# Fitting an antibody Fv to a cupin domain

The target is an (S)-ureidoglycine aminohydrolase cupin domain-containing protein from Alcaligenaceae.

Target sequence: MKSRFILIKRAKGESSLFESLAAKNIVAGNPEQKLWPLYEDAPTGQRAGVWESEAGSWQVEISGYTEFCVLTEGSVAVVDENQTEHLLEAGDSLVMQDGFRGVWKVADRVKKYYFIVNQTSSNHDA

Starting Fv: VH: EVKLEESGAELVRPGASVTLSCAASGYTFTYYLIHWVKQPPVGGLEWIGTLDPELDSEAYNQNFKGRATLTADKSSSTAYMELRSLTSEDSAVYYCTRMDRPPHGGPSDKLDDYWGQGTSVTVSS VL: DIQMTQSPSSLSASLGGKVTITCQSSQDIYNQLGWYQHKPGKGPRLLIHYADRLQPDIPSRFSGSGSGRDYSFSISNLEPEDTATYYCLQRQNYPWTFGAGTKLELK

Structure prediction before any mutation:
């Protein structure tokens, strides 16, 4: 039986580094992205870890999941569907729900911890 | 070049167990999920289960839960599937496949699927 | 578990023609659907991911569409090498599930 208590600590090593989560739908720059997946419960679609990106901007489309994340380093400007720009800095957090479309703009670099849960039924639980 | 080399054909008796292997090369083994898929001689493809070799996270098709066990050996970059309590309905070709992790921040332009050559398992009375 | 209902189970079509295959899921899958081609003696080949995104080396005569629970896959300008079995696969939630398959034969 797996533990029901999972630690996700800062300064994680590089043992889970994914090669090139190259940003897709790039708007500007060539943002190199890295992902450290640190928790996954495959049956429920829950996952958590650390992600970072270098400078650049790209379109984001959230489909089939909800993400909570907190920025731990750097900053990002998030442009929503109404073209409103929201600046987030280290210490800020956000939720992106299924259906969100927007642009992330990173001037220097950004690092976040995330928790993601997959969407189930659109109206009611199946 | 990414390669998944599966173990050779198996002939087994009903009620026995078999362990199939899938040796991975050409990429960092722990970066991707390994899936196992059944192709029966008649009928369509059936997903058996998924293993995250870094996190030891597992998911199984309900039809195989309790009978299949997925494991991996990081040092040899090899995934294993044990099937227990075999019946003639388990006679099939079994594939291992590497697929990209779920998307993060939007769909990519390409998904890289790599498939082993398949392992034939014959369960004969 | 998400059930995938694929139809038809088989098709017979002429060279240069067009066919359409459908998959319906038992719940929303948010375009997390791939279309695979499977030929005897080979592993399945991914043609389309995210419901409508064509893989780079796949000809544009293959296409996909749909959303929610209803998805379609089409092949136009049919060629002899298109003889195969085609499957949809949902990757929204575990267990991942295939449609039952559609066997395409060219006449």
């Amino acid at each position: 039986m797996k533990s029901r208590f999972i630690l996700i600590k800062r300064a994680k090593g590089e043992s889970s580094l994914f090669e090139s989560l190259a940003a897709k739908n790039i708007v500007a720059g060539n943002p190199e992205q890295k992902l450290w997946p640190l928790y996954e419960d495959a049956p429920t679609g829950q996952r958590a870890g650390v992600w970072e990106s270098e400078a650049g901007s790209w379109q984001v489309e959230i489909s089939g999941y909800t993400e909570f994340c907190v920025l731990t380093e750097g900053s990002v400007a998030v442009v929503d569907e109404n073209q409103t720009e929201h600046l987030l800095e280290a210490g800020d957090s956000l939720v992106m729900q299924d259906g969100f479309r927007g642009v992330w703009k990173v001037a220097d670099r950004v690092k976040k911890y995330y928790f993601i849960v997959n969407q189930t039924s659109s109206n009611h639980d199946a | 070049e990414v390669k998944l080399e599966e173990s050779g054909a198996e002939l087994v008796r009903p009620g026995a167990s078999v362990t199939l292997s899938c040796a991975a090369s050409g990429y960092t083994f722990t970066y991707y999920l390994i899936h196992w898929v059944k192709q029966p001689p008649v009928g369509g493809l059936e997903w058996i289960g998924t293993l995250d070799p870094e996190l030891d996270s597992e998911a199984y098709n309900q039809n195989f839960k309790g009978r299949a066990t997925l494991t991996a050996d990081k040092s040899s970059s090899t995934a294993y599937m044990e099937l227990r309590s075999l019946t003639s309905e388990d006679s099939a070709v079994y594939y291992c496949t590497r697929m990209d992790r779920p998307p993060h921040g939007g769909p990519s332009d390409k998904l890289d699927d790599y498939w082993g050559q398949g392992t034939s398992v014959t369960v004969s009375s | 578990d998400i059930q995938m209902t694929q139809s038809p189970s088989s098709l017979s079509a002429s060279l240069g023609g067009k066919v359409t295959i459908t998959c319906q899921s038992s719940q929303d899958i948010y375009n997390q659907l791939g279309w695979y081609q499977h030929k005897p003696g080979k592993g399945p080949r991914l043609l389309i991911h995210y419901a409508d995104r064509l893989q780079p080396d796949i000809p544009s005569r293959f296409s996909g569409s749909g959303s929610g629970r209803d998805y379609s896959f089409s092949i136009s300008n049919l060629e002899p090498e298109d003889t195969a079995t085609y499957y949809c696969l949902q990757r929204q939630n575990y267990p991942w599930t295939f449609g039952a398959g559609t066997k395409l034969e060219l006449k």

All structures and outcomes here are computed, so real binding may differ. Binder residues are labelled VH or VL and numbered sequentially along each chain; all others are the target's.

Initially, CDR-H3 lies on the target's strands: VH His104 packs against Leu35, Trp51, Tyr114 and Ile116, and VH Arg101 forms a salt bridge with Glu40. CDR-H1 meets Ser16 to Phe18, CDR-H2 runs along Leu38 to Pro43, and VL reaches Glu61, Gly64 and Gln119. Each variant is made from the working design, the best so far, and compared with it.

## Variant 1

Suppose VH S57D, VH P107S and VL Q92L were present. Would the Fv become a poorer binder?

Prediction: Yes, much poorer. No reliable pose emerges. VH Ser57 and VL Gln92 originally hydrogen-bond to target backbone, while VH Pro107 is peripheral. Aspartate could repel Glu40, and leucine's side chain cannot hydrogen-bond, but the effects are not separable.

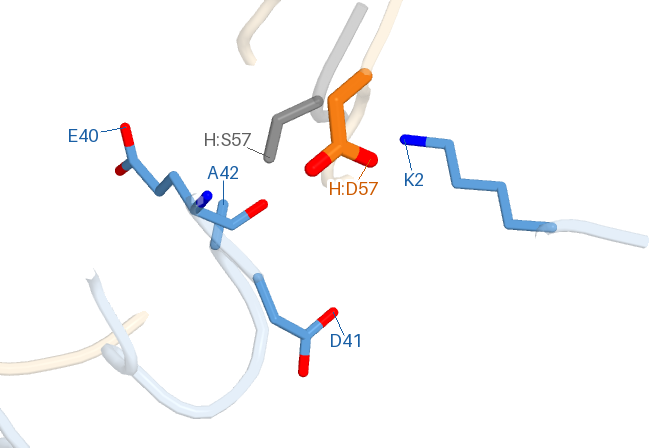
VH S57D overlaid on the earlier pose near Glu40 and Ala42, with the old side chain gray, the new orange and the target blue. Throughout, dashed lines are the polar contacts of just the one model drawn; the description keeps to bonds found in a majority of the models.

## Variant 2

Does the variant with VH E58I and VL Q32D gain or lose affinity?

Prediction: It loses a great deal. The model cannot place it confidently. Both original residues only graze the target, so their contacts do not explain this.

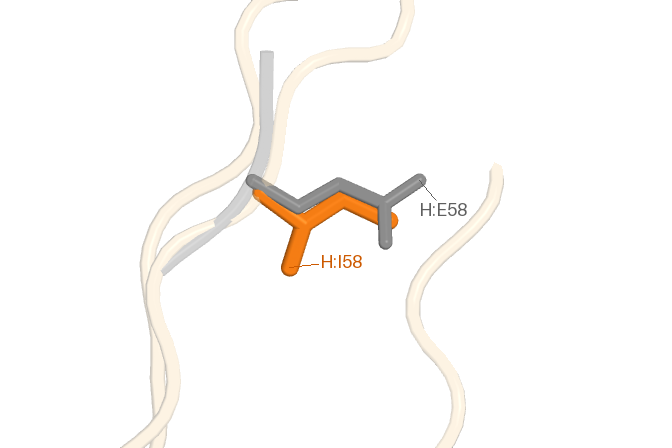
VH E58I overlaid on the earlier pose, with no target residue close enough to draw.

## Variant 3

Suppose VL Y30R were introduced. What would happen to binding?

Prediction: It would probably weaken. Arginine in CDR-L1 gains a salt bridge with Asp98 but gives up tyrosine's packing on Gln119 and hydrogen bond to the Thr120 backbone. The phenol apparently suits these loops better than a charge.

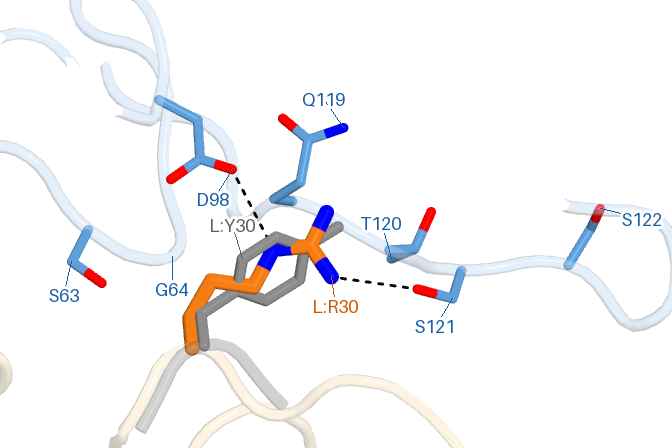
VL Y30R with Asp98, Gln119 and Thr120.

## Variant 4

Is binding enhanced by VL Q92N?

Prediction: No, greatly diminished. The pose becomes uncertain. Glutamine in CDR-L3 hydrogen-bonds to the backbone of Gly64 and Gln119; asparagine has the same amide but, one carbon shorter, probably cannot reach.

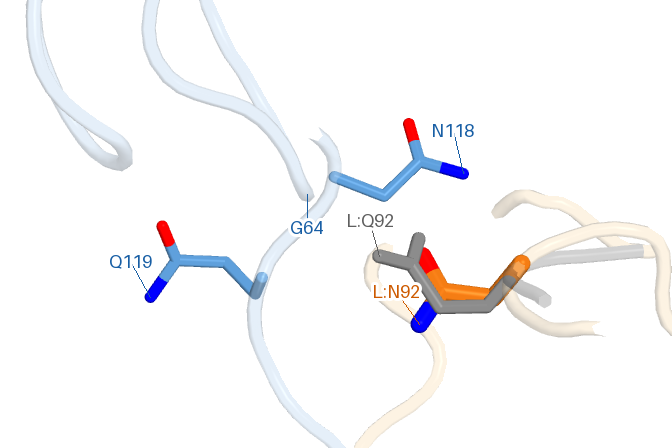
VL Q92N with Gly64, Asn118 and Gln119.

## Variant 5

Does the variant with VH E54Y, P102L and G105M outperform the working design?

Prediction: Yes, it outperforms. VH Met105 keeps glycine's backbone bond to Tyr65 and adds packing against Trp51, Val60, Trp104 and Lys112, a largely hydrophobic patch suited to its flexible, nonpolar side chain. VH Leu102 extends proline's Arg47 contact to Glu40 and Gly45, while VH Tyr54 meets Leu17 instead of Ser16. The changes share the credit and all enter the working design.

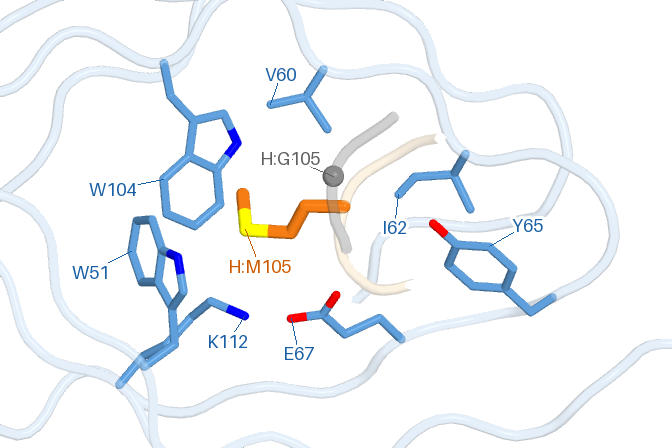
VH G105M with Trp51, Val60, Trp104 and Lys112.

## Variant 6

What's the binding verdict on VH E58K with L102D?

Prediction: Unfavorable, with weaker binding. VH Asp102 holds no lasting contact where leucine packed on Glu40, Gly45 and Arg47; repulsion from Glu40 may contribute. VH residue 58 remains peripheral, though its influence cannot be excluded.

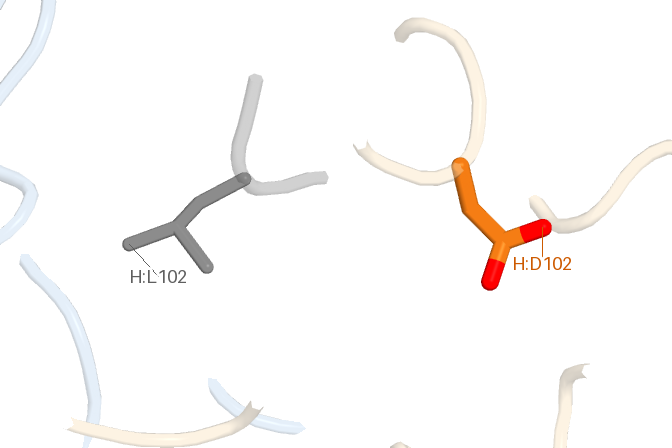
VH L102D, with the old binder overlaid on the new pose and no target residue close enough to draw.

## Variant 7

Suppose VH Y31F, L102F and M105K were present. Would the Fv bind more poorly?

Prediction: Yes, more poorly. VH Lys105 abandons methionine's patch, plausibly because a charge is costly to bury beside Lys112. VH Phe31 lacks the hydroxyl that bonded to the Ser16 backbone, and VH Phe102 trades Glu40 and Gly45 for Tyr65. Any of these could contribute.

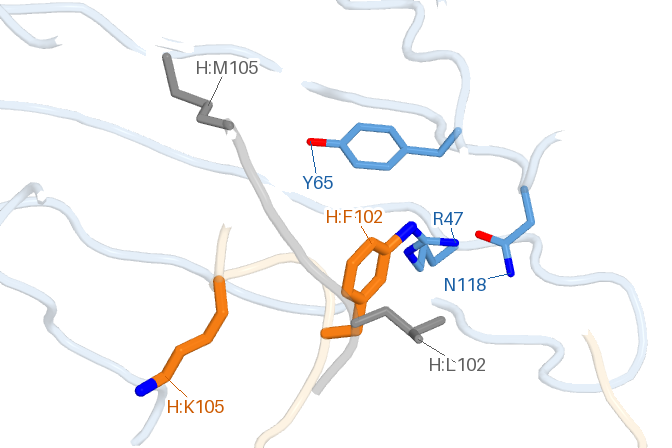
VH M105K and L102F with Arg47, Tyr65 and Asn118, the old binder overlaid on the new pose.

## Variant 8

Does the VH G106D variant gain or lose affinity?

Prediction: It loses affinity. Glycine's backbone hydrogen-bonds to Glu61 and Tyr65, whereas aspartate only brushes them. This stretch of CDR-H3 probably needs glycine's compactness or flexibility, and an acid may also repel Glu61.

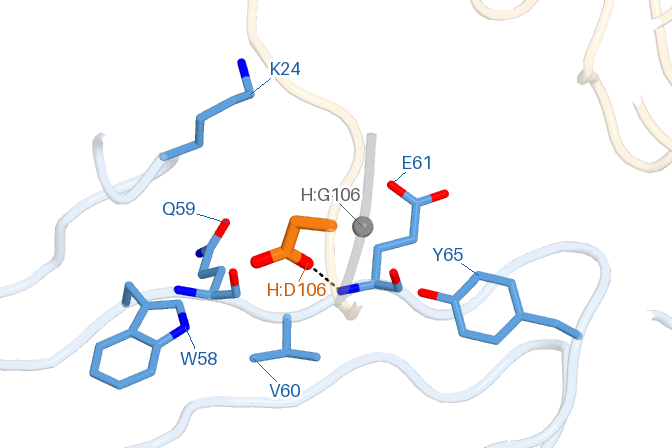
VH G106D with Gln59, Glu61 and Tyr65.

## Variant 9

What would happen to binding if VH Y31N, D56Q and R101T were introduced?

Prediction: It would probably weaken. VH Asn31 loses tyrosine's hold on Ser16 and Leu17. VH Gln56 keeps the backbone bond to Lys2, and VH Thr101 still touches Pro37. The missing CDR-H1 ring is a plausible cause, though not an isolated one.

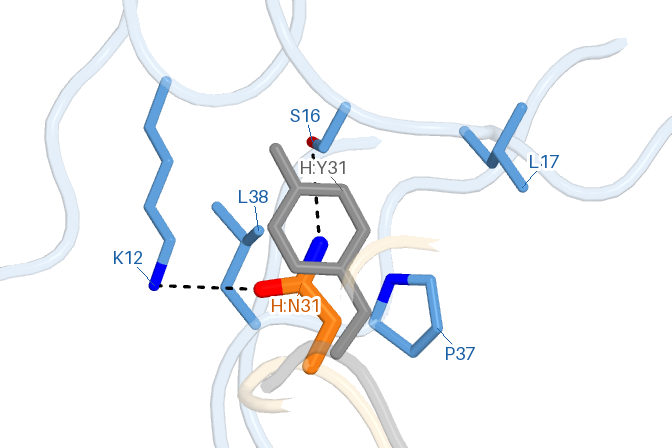
VH Y31N with Ser16 and Leu17, the old binder overlaid on the new pose.

## Variant 10

Is binding enhanced by VH R101E with VL Q92L?

Prediction: No, sharply diminished. No dependable pose is found. Glutamate replaces an arginine resting on Pro37 and brings negative charge near Glu40, while leucine again removes the hydrogen-bonding amide of VL Gln92. Either could be responsible.

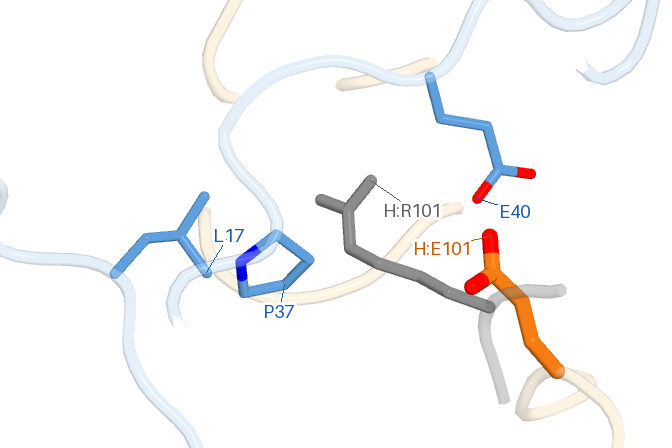
VH R101E overlaid on the earlier pose near Leu17, Pro37 and Glu40.

## Variant 11

Does the variant with VL Q92R and N93P outperform the working design?

Prediction: No, it underperforms. VL Arg92 still bonds to the backbone of Gly64 and Gln119, consistent with a need for a long donor, but glutamine's backbone bond to Asn118 disappears. VL Pro93 loses asparagine's bond to Gln119 and may constrain the loop. Neither change is tested alone.

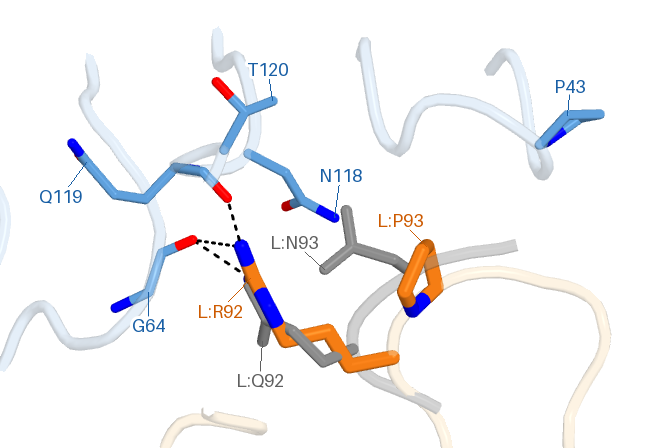
VL Q92R and N93P with Gly64, Asn118 and Gln119.

## Variant 12

What's the binding verdict on VH L102R?

Prediction: Favorable, with stronger binding. Arginine gives up leucine's packing and instead hydrogen-bonds to Asn118 and the Ser63 backbone. Reaching these polar partners apparently outweighs the like charge of nearby Arg47. This change joins the working design.

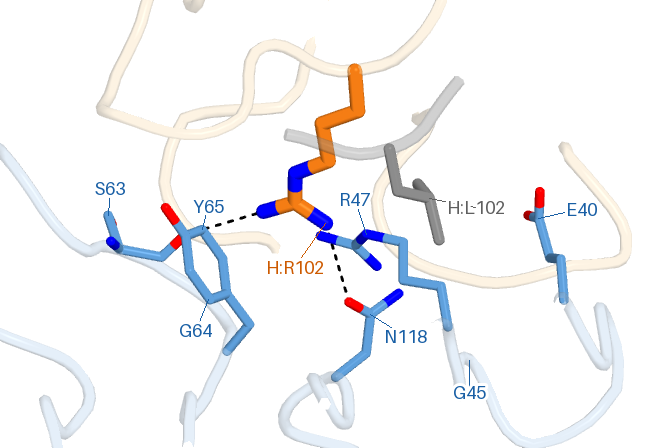
VH L102R with Arg47, Ser63 and Asn118.

## Variant 13

Suppose VH Y54K and A59Y were present. Would the Fv become a poorer binder?

Prediction: No, a better one. In CDR-H2, VH Lys54 exchanges tyrosine's contacts with Ser15, Leu17 and Pro37 for a Glu14 salt bridge and packing on Leu38. VH Tyr59 rests on Pro43, whereas alanine only grazed Ala42. VH Tyr31 also gains a hydrogen bond to Glu14. Charge pairing and ring packing may both help, and both changes are carried forward.

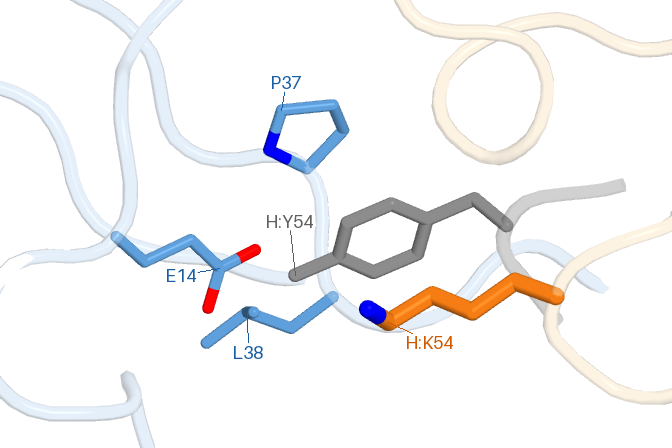
VH Y54K with Glu14, Pro37 and Leu38, the old binder overlaid on the new pose.

## Variant 14

Does the variant with VH Y59W, M105N and D109F gain or lose affinity?

Prediction: It loses affinity. Short, polar VH Asn105 leaves the hydrophobic patch unfilled. VH Phe109 packs on Glu19 to Leu21 but loses aspartate's bond to the Ala23 backbone, and VH Trp59 adds packing on Glu40 and Ala42. The new aromatic contacts apparently cannot offset the losses.

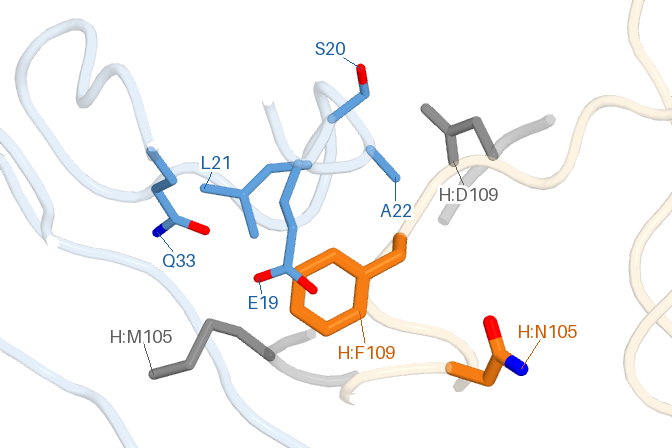
VH M105N and D109F with Glu19 to Ala22, the old binder overlaid on the new pose.

## Variant 15

Suppose VH D56N, VH H104Y and VL Y30G were introduced. What would happen to binding?

Prediction: It would probably weaken greatly. VH Tyr104 keeps histidine's bonds to Glu67 and Lys112 and packs more widely. However, VL Gly30 loses tyrosine's packing on Ser63, Gly64, Asp98 and Gln119, and VH Asn56 lets go of Lys2. These losses may dominate; the worth of VH Tyr104 alone is unknown.

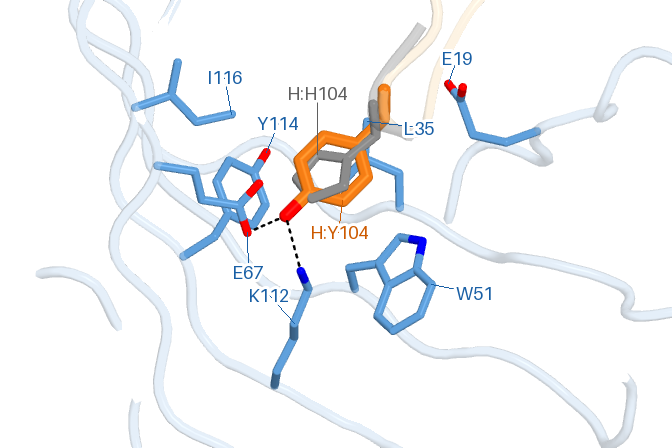
VH H104Y with Trp51, Glu67, Lys112 and Tyr114.

## Variant 16

Is binding enhanced by VH S57P with VL Y94R?

Prediction: No, much diminished. VL Arg94 keeps tyrosine's packing on Ala42 and adds a bond to its backbone and a Glu40 salt bridge. VH residue 57 stays marginal, and VH Arg102 loses its Ser63 bond. The contacts do not explain so large a drop; proline may strain CDR-H2.

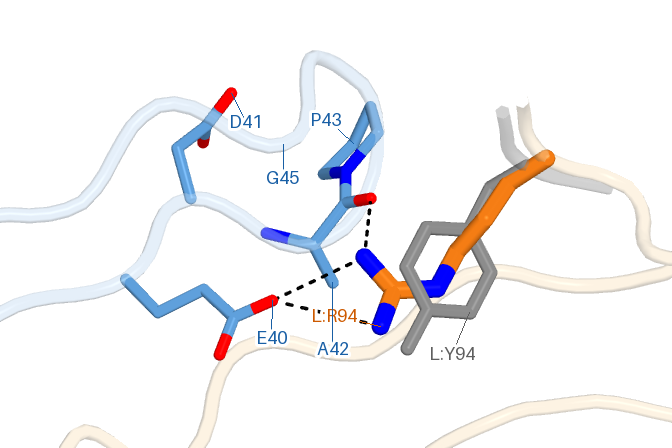
VL Y94R with Glu40, Ala42 and Pro43.

## What this target wants

Variant 13 is the best overall, with a confidently modelled interface and far better predicted binding than the start. It carries VH E54K, A59Y, P102R and G105M, with VL unchanged.

Final Fv: VH: EVKLEESGAELVRPGASVTLSCAASGYTFTYYLIHWVKQPPVGGLEWIGTLDPKLDSEYYNQNFKGRATLTADKSSSTAYMELRSLTSEDSAVYYCTRMDRRPHMGPSDKLDDYWGQGTSVTVSS VL: DIQMTQSPSSLSASLGGKVTITCQSSQDIYNQLGWYQHKPGKGPRLLIHYADRLQPDIPSRFSGSGSGRDYSFSISNLEPEDTATYYCLQRQNYPWTFGAGTKLELK

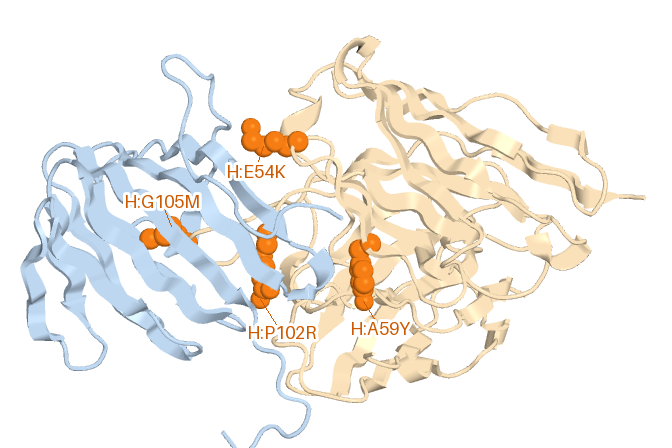
The final complex, with the target pale blue, the binder pale orange and changed side chains as orange spheres.

In CDR-H3, the predictions favor a flexible hydrophobic side chain at VH 105 against Trp51, Trp58, Val60 and Trp104, arginine at VH 102 reaching Ser63 and Asn118, and glycine at VH 106. VH His104 pairs with Glu67 and Lys112, and VH Arg101 with Glu40.

Around this core, they favor tyrosine at VL 30 and a long hydrogen-bond donor at VL 92, with glutamine the best tried. Tyrosine at VH 31 and 59 and lysine at VH 54, facing Glu14, also look suitable, although these, like VH Met105, are tested only in combination.

The predictions argue against shortening VL Gln92, removing the VL Tyr30 ring, placing acids at VH 101, 102 or 106, and making VH 105 polar. A new salt bridge or wider packing does not ensure better predicted binding, especially when existing contacts are given up.